# Fitting an antibody to a Photorhabdus ribonuclease domain

The site on this colicin E3-like ribonuclease domain-containing protein from Photorhabdus poses a mixed chemical problem. Its loops and strands place acidic and basic groups beside prolines, aromatic rings and exposed backbone. A binder must cover the nonpolar surfaces while replacing the hydrogen bonds that the polar groups make with water.

Target sequence: MAAQVISSNGMIKDNRLTKLNNRDVYKGKDGYLYALDTQHGRFEQVHPKTGKHQGEVDMGMRPIDNSIDKSGSHDLKVK

Starting antibody Fv: VH: EVQLQQSGPELVRPGASMKISCKASGYTFTDYFMNWVKQSHGKNLEWIGLIFPLYNAASYNQKFKGKATLTVDKSSSTAYMELLSLTSEDSAVYYCARTDLFYLDESSFDYWGQGTTLTVSS VL: QAVVTQESALTTSPGETVTLTCRSSTGAVDDDYIVNWVQEKPDHLFTGLIGGTSTRVPGVPARFSGSLIGDKAALTITGAQTEDEAIYFCALHYARVWVFGGGTKLTVL

All structures and outcomes here are computed, so each effect on binding is a plausible estimate rather than a measurement. Numbering runs sequentially along each chain. Antibody residues are marked VH or VL, and unmarked residues belong to the target. Each design is made from, and compared with, the working design, the best found up to that point.

## VH Phe52 and the VL loops

The first design has leucine in place of VH Phe52, which lies against Lys29 and Asp30, and tryptophan in place of VL Gly52, which has no lasting target contact. It is a poorer predicted binder. No reliable complex emerges, and either the lost ring or the added bulk could be responsible.

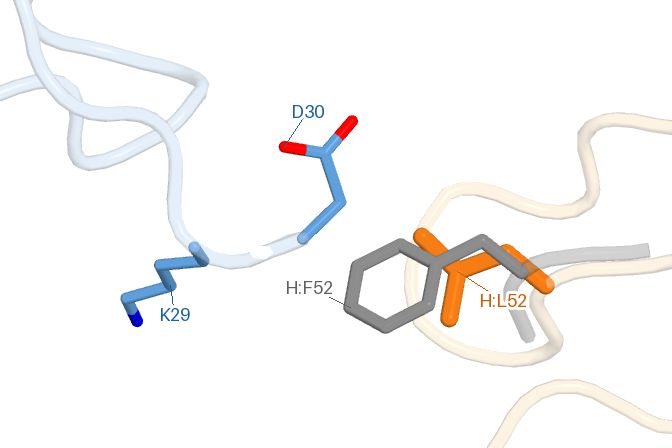
Leucine in place of VH Phe52 near Lys29 and Asp30, with the old side chain gray, the new one orange and target residues blue. Each close-up shows one of several predicted models, with close polar atoms joined by dashes; the text follows the consensus of the predictions, so the two can differ.

Next comes leucine in place of VL Ala95, a CDR3 residue whose backbone hydrogen-bonds to Gln54. The result is a better predicted binder and becomes the working design. That bond disappears, as does the packing of VH Lys65 against Asp65, but the leucine reaches Ile68 and Lys70. It probably buries nonpolar surface that a methyl group cannot.

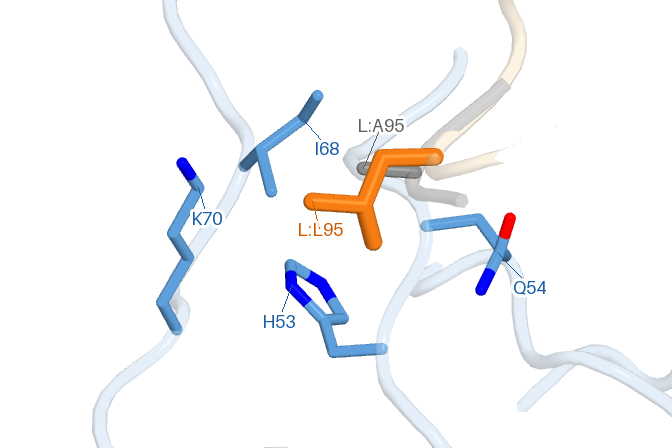
Leucine in place of VL Ala95, with His53, Gln54, Ile68 and Lys70.

Serine in place of VL His93, which only grazes Tyr32 and Gln54, gives a poorer predicted binder. The serine makes no lasting contact, VH Phe102 leaves Pro48, and VL Arg96 loses Pro63 and its bond to the Glu56 backbone. The histidine may help position its neighbors.

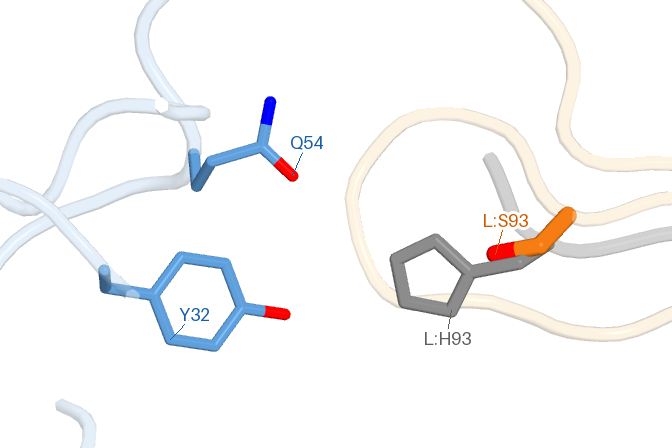
Serine in place of VL His93, with Tyr32 and Gln54.

Another design combines glycine in place of VH Ser107 and lysine in place of VH Asp110, both out of regular contact, with glutamate in place of VL Asp31, which brushes Thr50. This is a better predicted binder, and all three substitutions are kept. Their own contacts hardly change, but VH Phe33 now meets Tyr32 and VL Ile34 meets His47. The loops may have settled differently, though no single substitution can be credited.

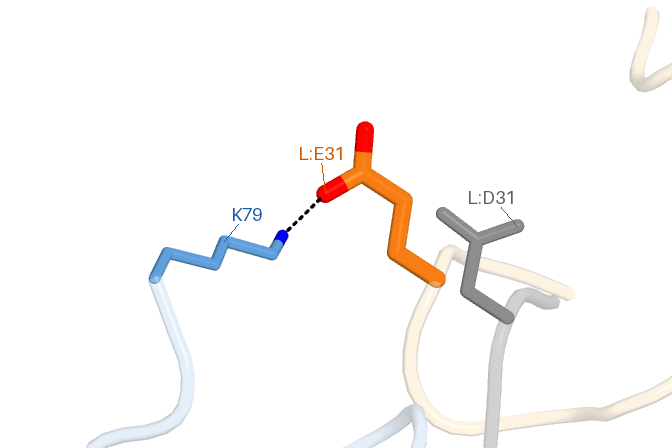
Glutamate in place of VL Asp31, with Lys79.

With arginine in place of VL Tyr33, a CDR1 residue that stays clear of the target, the antibody is a poorer predicted binder. The arginine also stays clear, so the contacts offer no explanation.

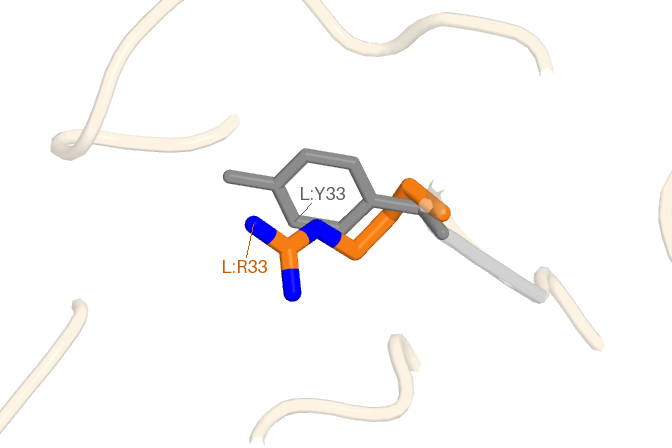
Arginine in place of VL Tyr33, with no target residue near enough to draw.

## The Asp30 loop and the Gln54 strand

VH Phe33 rests on Asp30 and Tyr32, and VH Phe102 on Tyr32, His47 and Pro48. Asparagine goes in place of both, and glutamine in place of VL Tyr94, which has no regular contact. A poorer predicted binder results. The asparagines merely skim Asp30 and Lys27, respectively, while VH Leu101 shifts from Asp30 to Tyr32 and VH Tyr103 picks up Lys49. Small amides may cover this patch less well than rings, but the three effects cannot be separated.

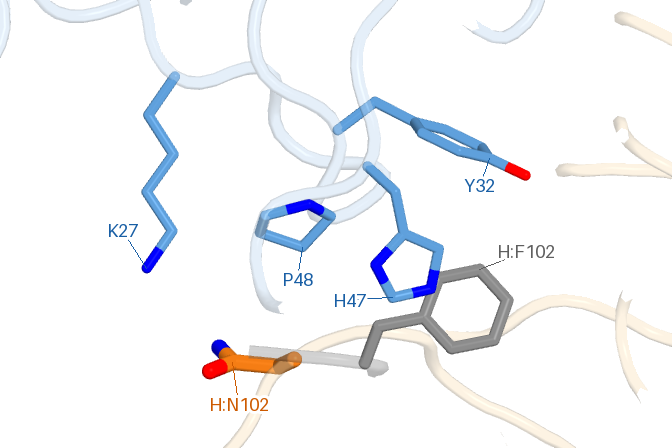
Asparagine in place of VH Phe102, with Lys27, Tyr32, His47 and Pro48.

The next design has glutamine in place of VH Leu54, which touches Lys29, and tyrosine in place of VL Arg96. That arginine hydrogen-bonds to Gln45 and the backbone of Gln54 and Glu56, and lies along Gln54, Gly55 and Pro63. The pair makes a far poorer predicted binder, with no dependable placement on the target. Tyrosine probably cannot reproduce the guanidinium group's several bonds, although the VH substitution may contribute.

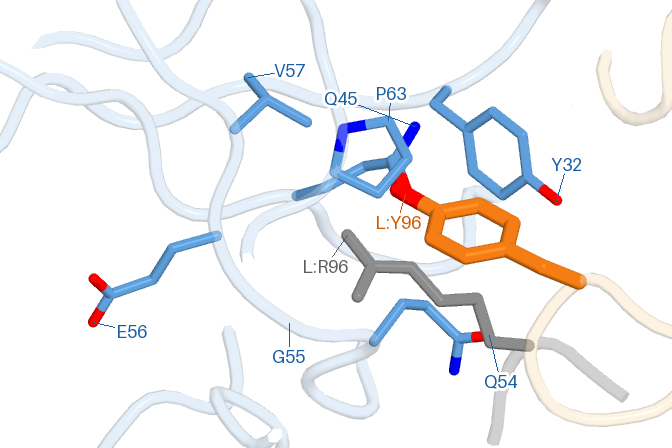
Tyrosine in place of VL Arg96, with Tyr32, Gln45, the Gln54 to Val57 stretch and Pro63.

Asparagine in place of VH Phe52, alone, removes the ring that covers Lys29 and Asp30. This design is a far poorer predicted binder, and its docking is uncertain. A broad nonpolar face seems to matter here even against charged residues, which also expose backbone and aliphatic carbons.

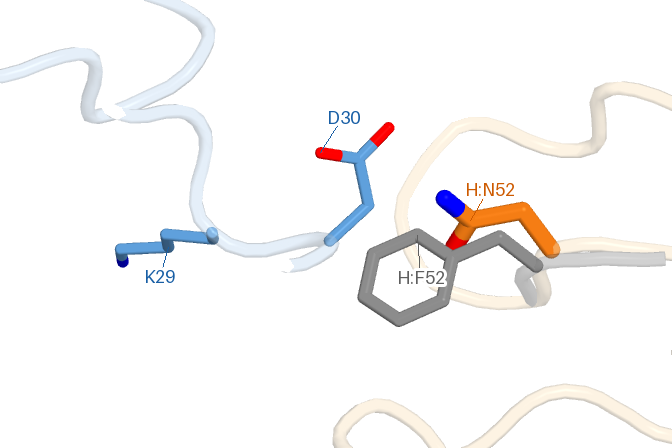
Asparagine in place of VH Phe52, with Lys29 and Asp30.

Leucine in place of VH Phe33, the ring on Asp30 and Tyr32, is paired with serine in place of VH Leu104, which has no regular contact. The outcome is a far better predicted binder, and both enter the working design. Neither new residue holds the target. Instead, VH Tyr55 gains hydrogen bonds to the side chain and backbone of Asp30, giving up its bond to Asn9 and its packing on Lys29. VH Ala57 reaches Met61, and VH Phe102 leaves His47. The pair may let the Asp30 loop seat more snugly, though their separate roles are unknown.

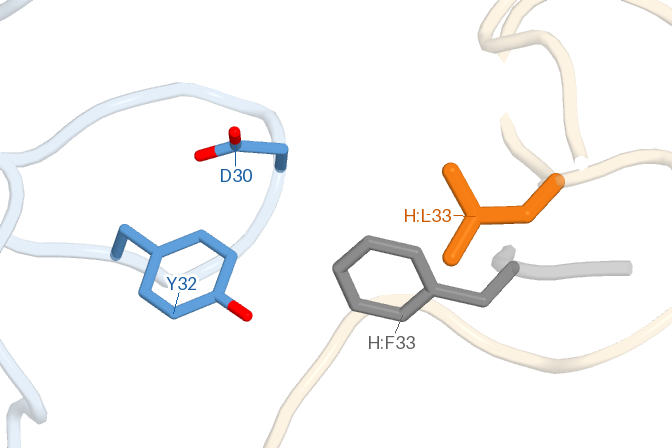
Leucine in place of VH Phe33, with Asp30 and Tyr32.

## Around VH Tyr55 and VL Arg96

VH Tyr55 now bonds to Asp30 and the Lys29 backbone while touching Asn9 and Met61. One design puts arginine in its place, serine in place of VH Ala57, which contacts Met61 and Arg62, and leucine in place of VH Phe102, which lies on Asp30 and Tyr32. It is a far poorer predicted binder. The arginine turns to Ser8 and Asn9, and the serine only brushes Gly60 and Met61. The leucine keeps Tyr32 and a backbone bond to Asp30 but no longer packs on that residue. A weakened hold on the Asp30 loop is a likely cause.

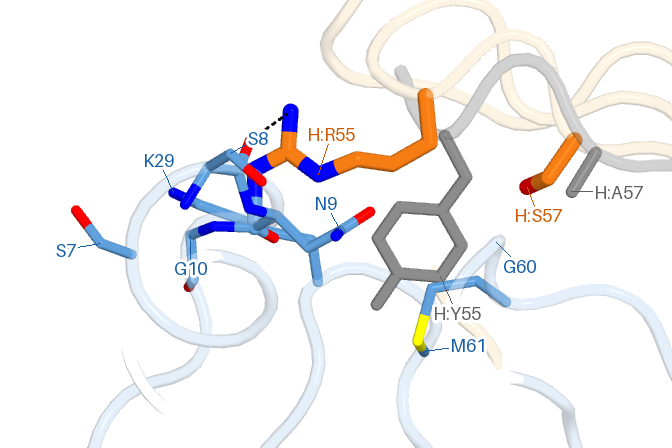
Arginine in place of VH Tyr55 and serine in place of VH Ala57, with Ser7 to Gly10, Lys29, Gly60 and Met61.

Phenylalanine then goes in place of both VH Tyr55, the partner of Asp30, and VH Tyr103, which covers Tyr32, His47 and Pro48. With them comes serine in place of VL Arg96, whose bonds now extend to Ser67 and the Ile64 backbone. Again the design is a far poorer predicted binder, lacking a credible complex. Removing the VH Tyr55 hydroxyl and the guanidinium together probably disrupts two hydrogen-bond networks.

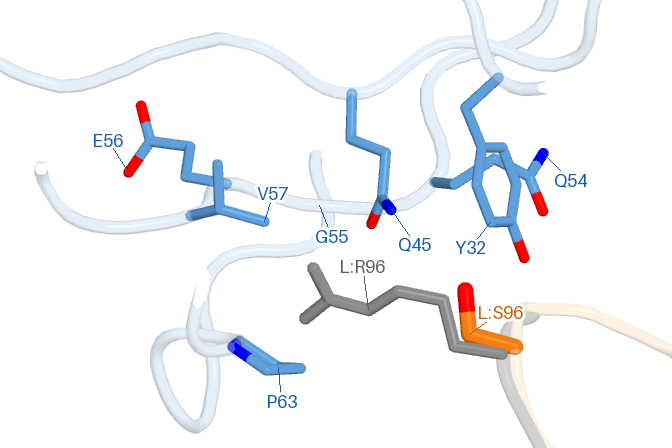
Serine in place of VL Arg96, laid onto the earlier design's pose, with Tyr32, Gln45, Gln54 to Val57 and Pro63.

Threonine in place of VL Arg96, with its many bonds, is combined with phenylalanine in place of VH Ala58 and tyrosine in place of VL His93, which graze Pro63 and Tyr32, respectively. These yield a far poorer predicted binder with no settled orientation. Threonine is presumably too short to span the arginine's partners, and the larger rings could add crowding.

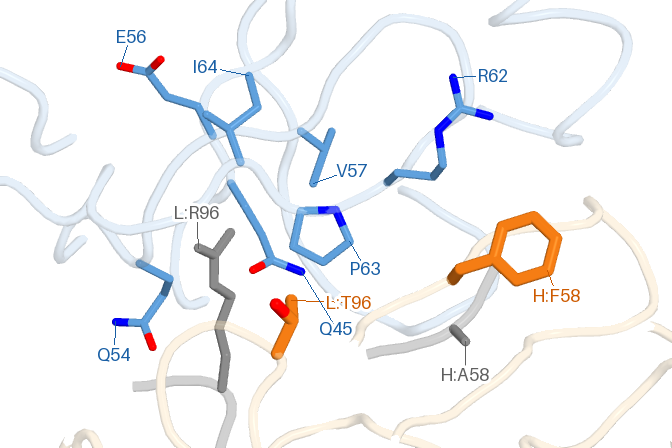
Threonine in place of VL Arg96 and phenylalanine in place of VH Ala58, with Gln45, Gln54, Glu56, Val57 and Arg62 to Ile64.

Tryptophan in place of VH Tyr55, on the Asp30 loop, accompanies leucine in place of VL Asp32, which forms a salt bridge with Lys52 and hydrogen bonds with Thr50 and His47. The antibody becomes a far poorer predicted binder. Tryptophan spreads onto Gly28, Lys29 and Tyr34 and bonds to the Asn9 backbone, but makes no hydrogen bond to Lys29 or Asp30. Leucine touches the aspartate's partners without bonding to them. Added packing apparently does not repay the lost polar pairings.

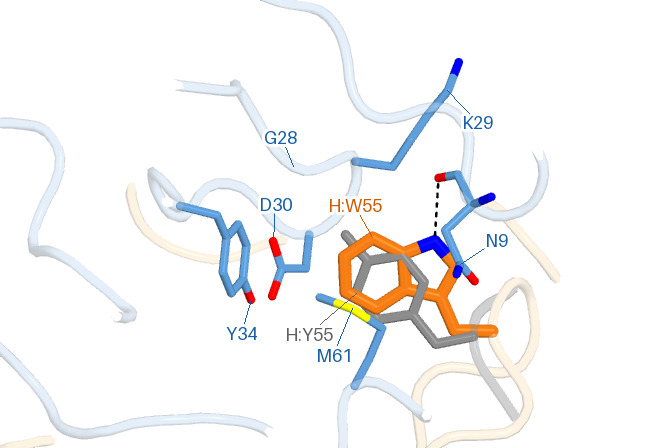
Tryptophan in place of VH Tyr55, with Asn9, Gly28 to Asp30, Tyr34 and Met61.

A far-reaching side chain and a noncontacting one change together in the next design: phenylalanine in place of VL Arg96, along the Gln54 strand, and glutamate in place of VH Asp105. This is a far poorer predicted binder, and no trustworthy complex forms. Suspicion falls mainly on the phenylalanine, whose ring cannot donate hydrogen bonds.

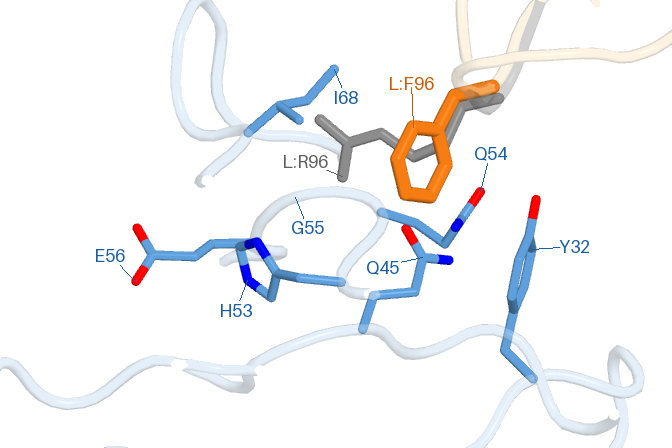
Phenylalanine in place of VL Arg96, laid onto the earlier design's pose, with Tyr32, Gln45, His53 to Glu56 and Ile68.

## VH CDR2 and VL CDR3

Asparagine in place of VH Phe52, still lying on Lys29 and Asp30, is retested in the current working design. Here too it gives a far poorer predicted binder. The asparagine scarcely reaches Asp30, VH Tyr55 loses both bonds to the loop's backbone, and VH Phe102 stops packing on Asp30. The ring therefore appears to support its neighbors' contacts too.

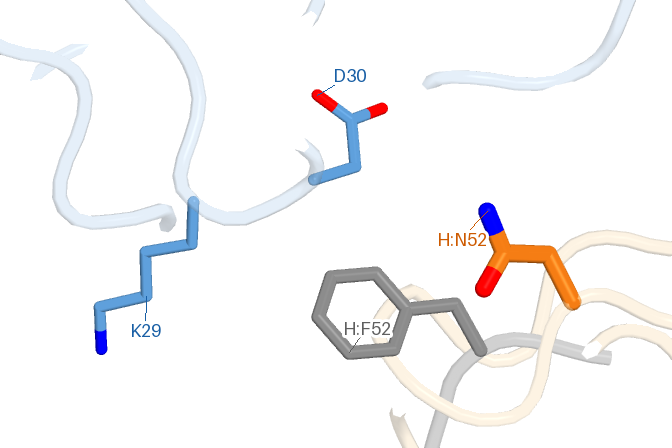
Asparagine in place of VH Phe52, with Lys29 and Asp30.

Arginine in place of VH Tyr55, which bonds to Lys29 and Asp30, is now paired with isoleucine in place of VL Leu95, which contacts Gln54 and Ile68. The combination is a far poorer predicted binder with an unresolved binding mode. A positive charge may be no substitute for the tyrosine's shape and hydroxyl, though isoleucine's different branching could also matter.

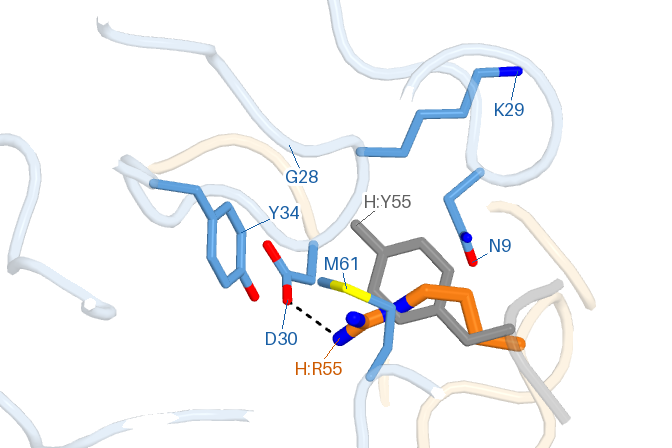
Arginine in place of VH Tyr55, with Asn9, Gly28 to Asp30, Tyr34 and Met61.

## What the target asks of a binder

The best design overall carries VH Leu33, Ser104, Gly107 and Lys110, with VL Glu31 and Leu95. It is a far better predicted binder than the starting antibody, and its interface is modelled with confidence.

Final sequence: VH: EVQLQQSGPELVRPGASMKISCKASGYTFTDYLMNWVKQSHGKNLEWIGLIFPLYNAASYNQKFKGKATLTVDKSSSTAYMELLSLTSEDSAVYYCARTDLFYSDEGSFKYWGQGTTLTVSS VL: QAVVTQESALTTSPGETVTLTCRSSTGAVDEDYIVNWVQEKPDHLFTGLIGGTSTRVPGVPARFSGSLIGDKAALTITGAQTEDEAIYFCALHYLRVWVFGGGTKLTVL

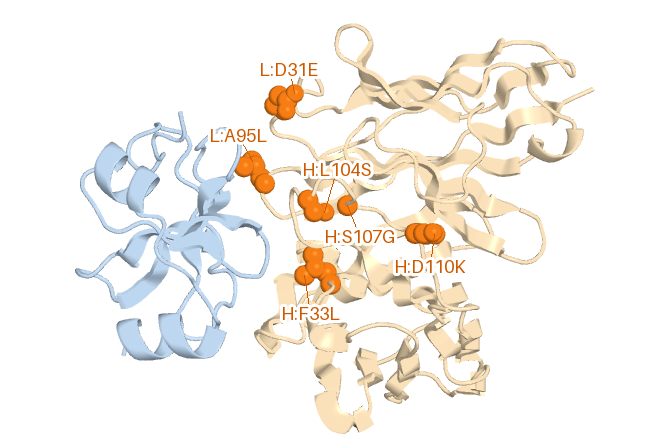
The final complex, with the target pale blue, the antibody pale orange and side chains that differ from the start as orange spheres.

At the Lys29 and Asp30 loop, the predictions favor an aromatic face at VH 52 and the hydrogen-bonding tyrosine at VH 55. VH Phe102 and Tyr103 cover the adjoining Tyr32, His47 and Pro48. On the VL side, they favor arginine at 96 for Gln45, Ser67 and exposed backbone, leucine at 95 against Ile68, and aspartate at 32 opposite Lys52. The evidence is most direct for VH Phe52 and VL Leu95. VH Tyr55, Phe102 and Tyr103 and VL Asp32 and Arg96 were only changed alongside other residues.

The predictions argue against shrinking VH Phe52 or VL His93, and against trading well-placed polar groups for bulk. They also favor exploring positions with little direct contact, since substitutions there may change how the main contacting residues sit.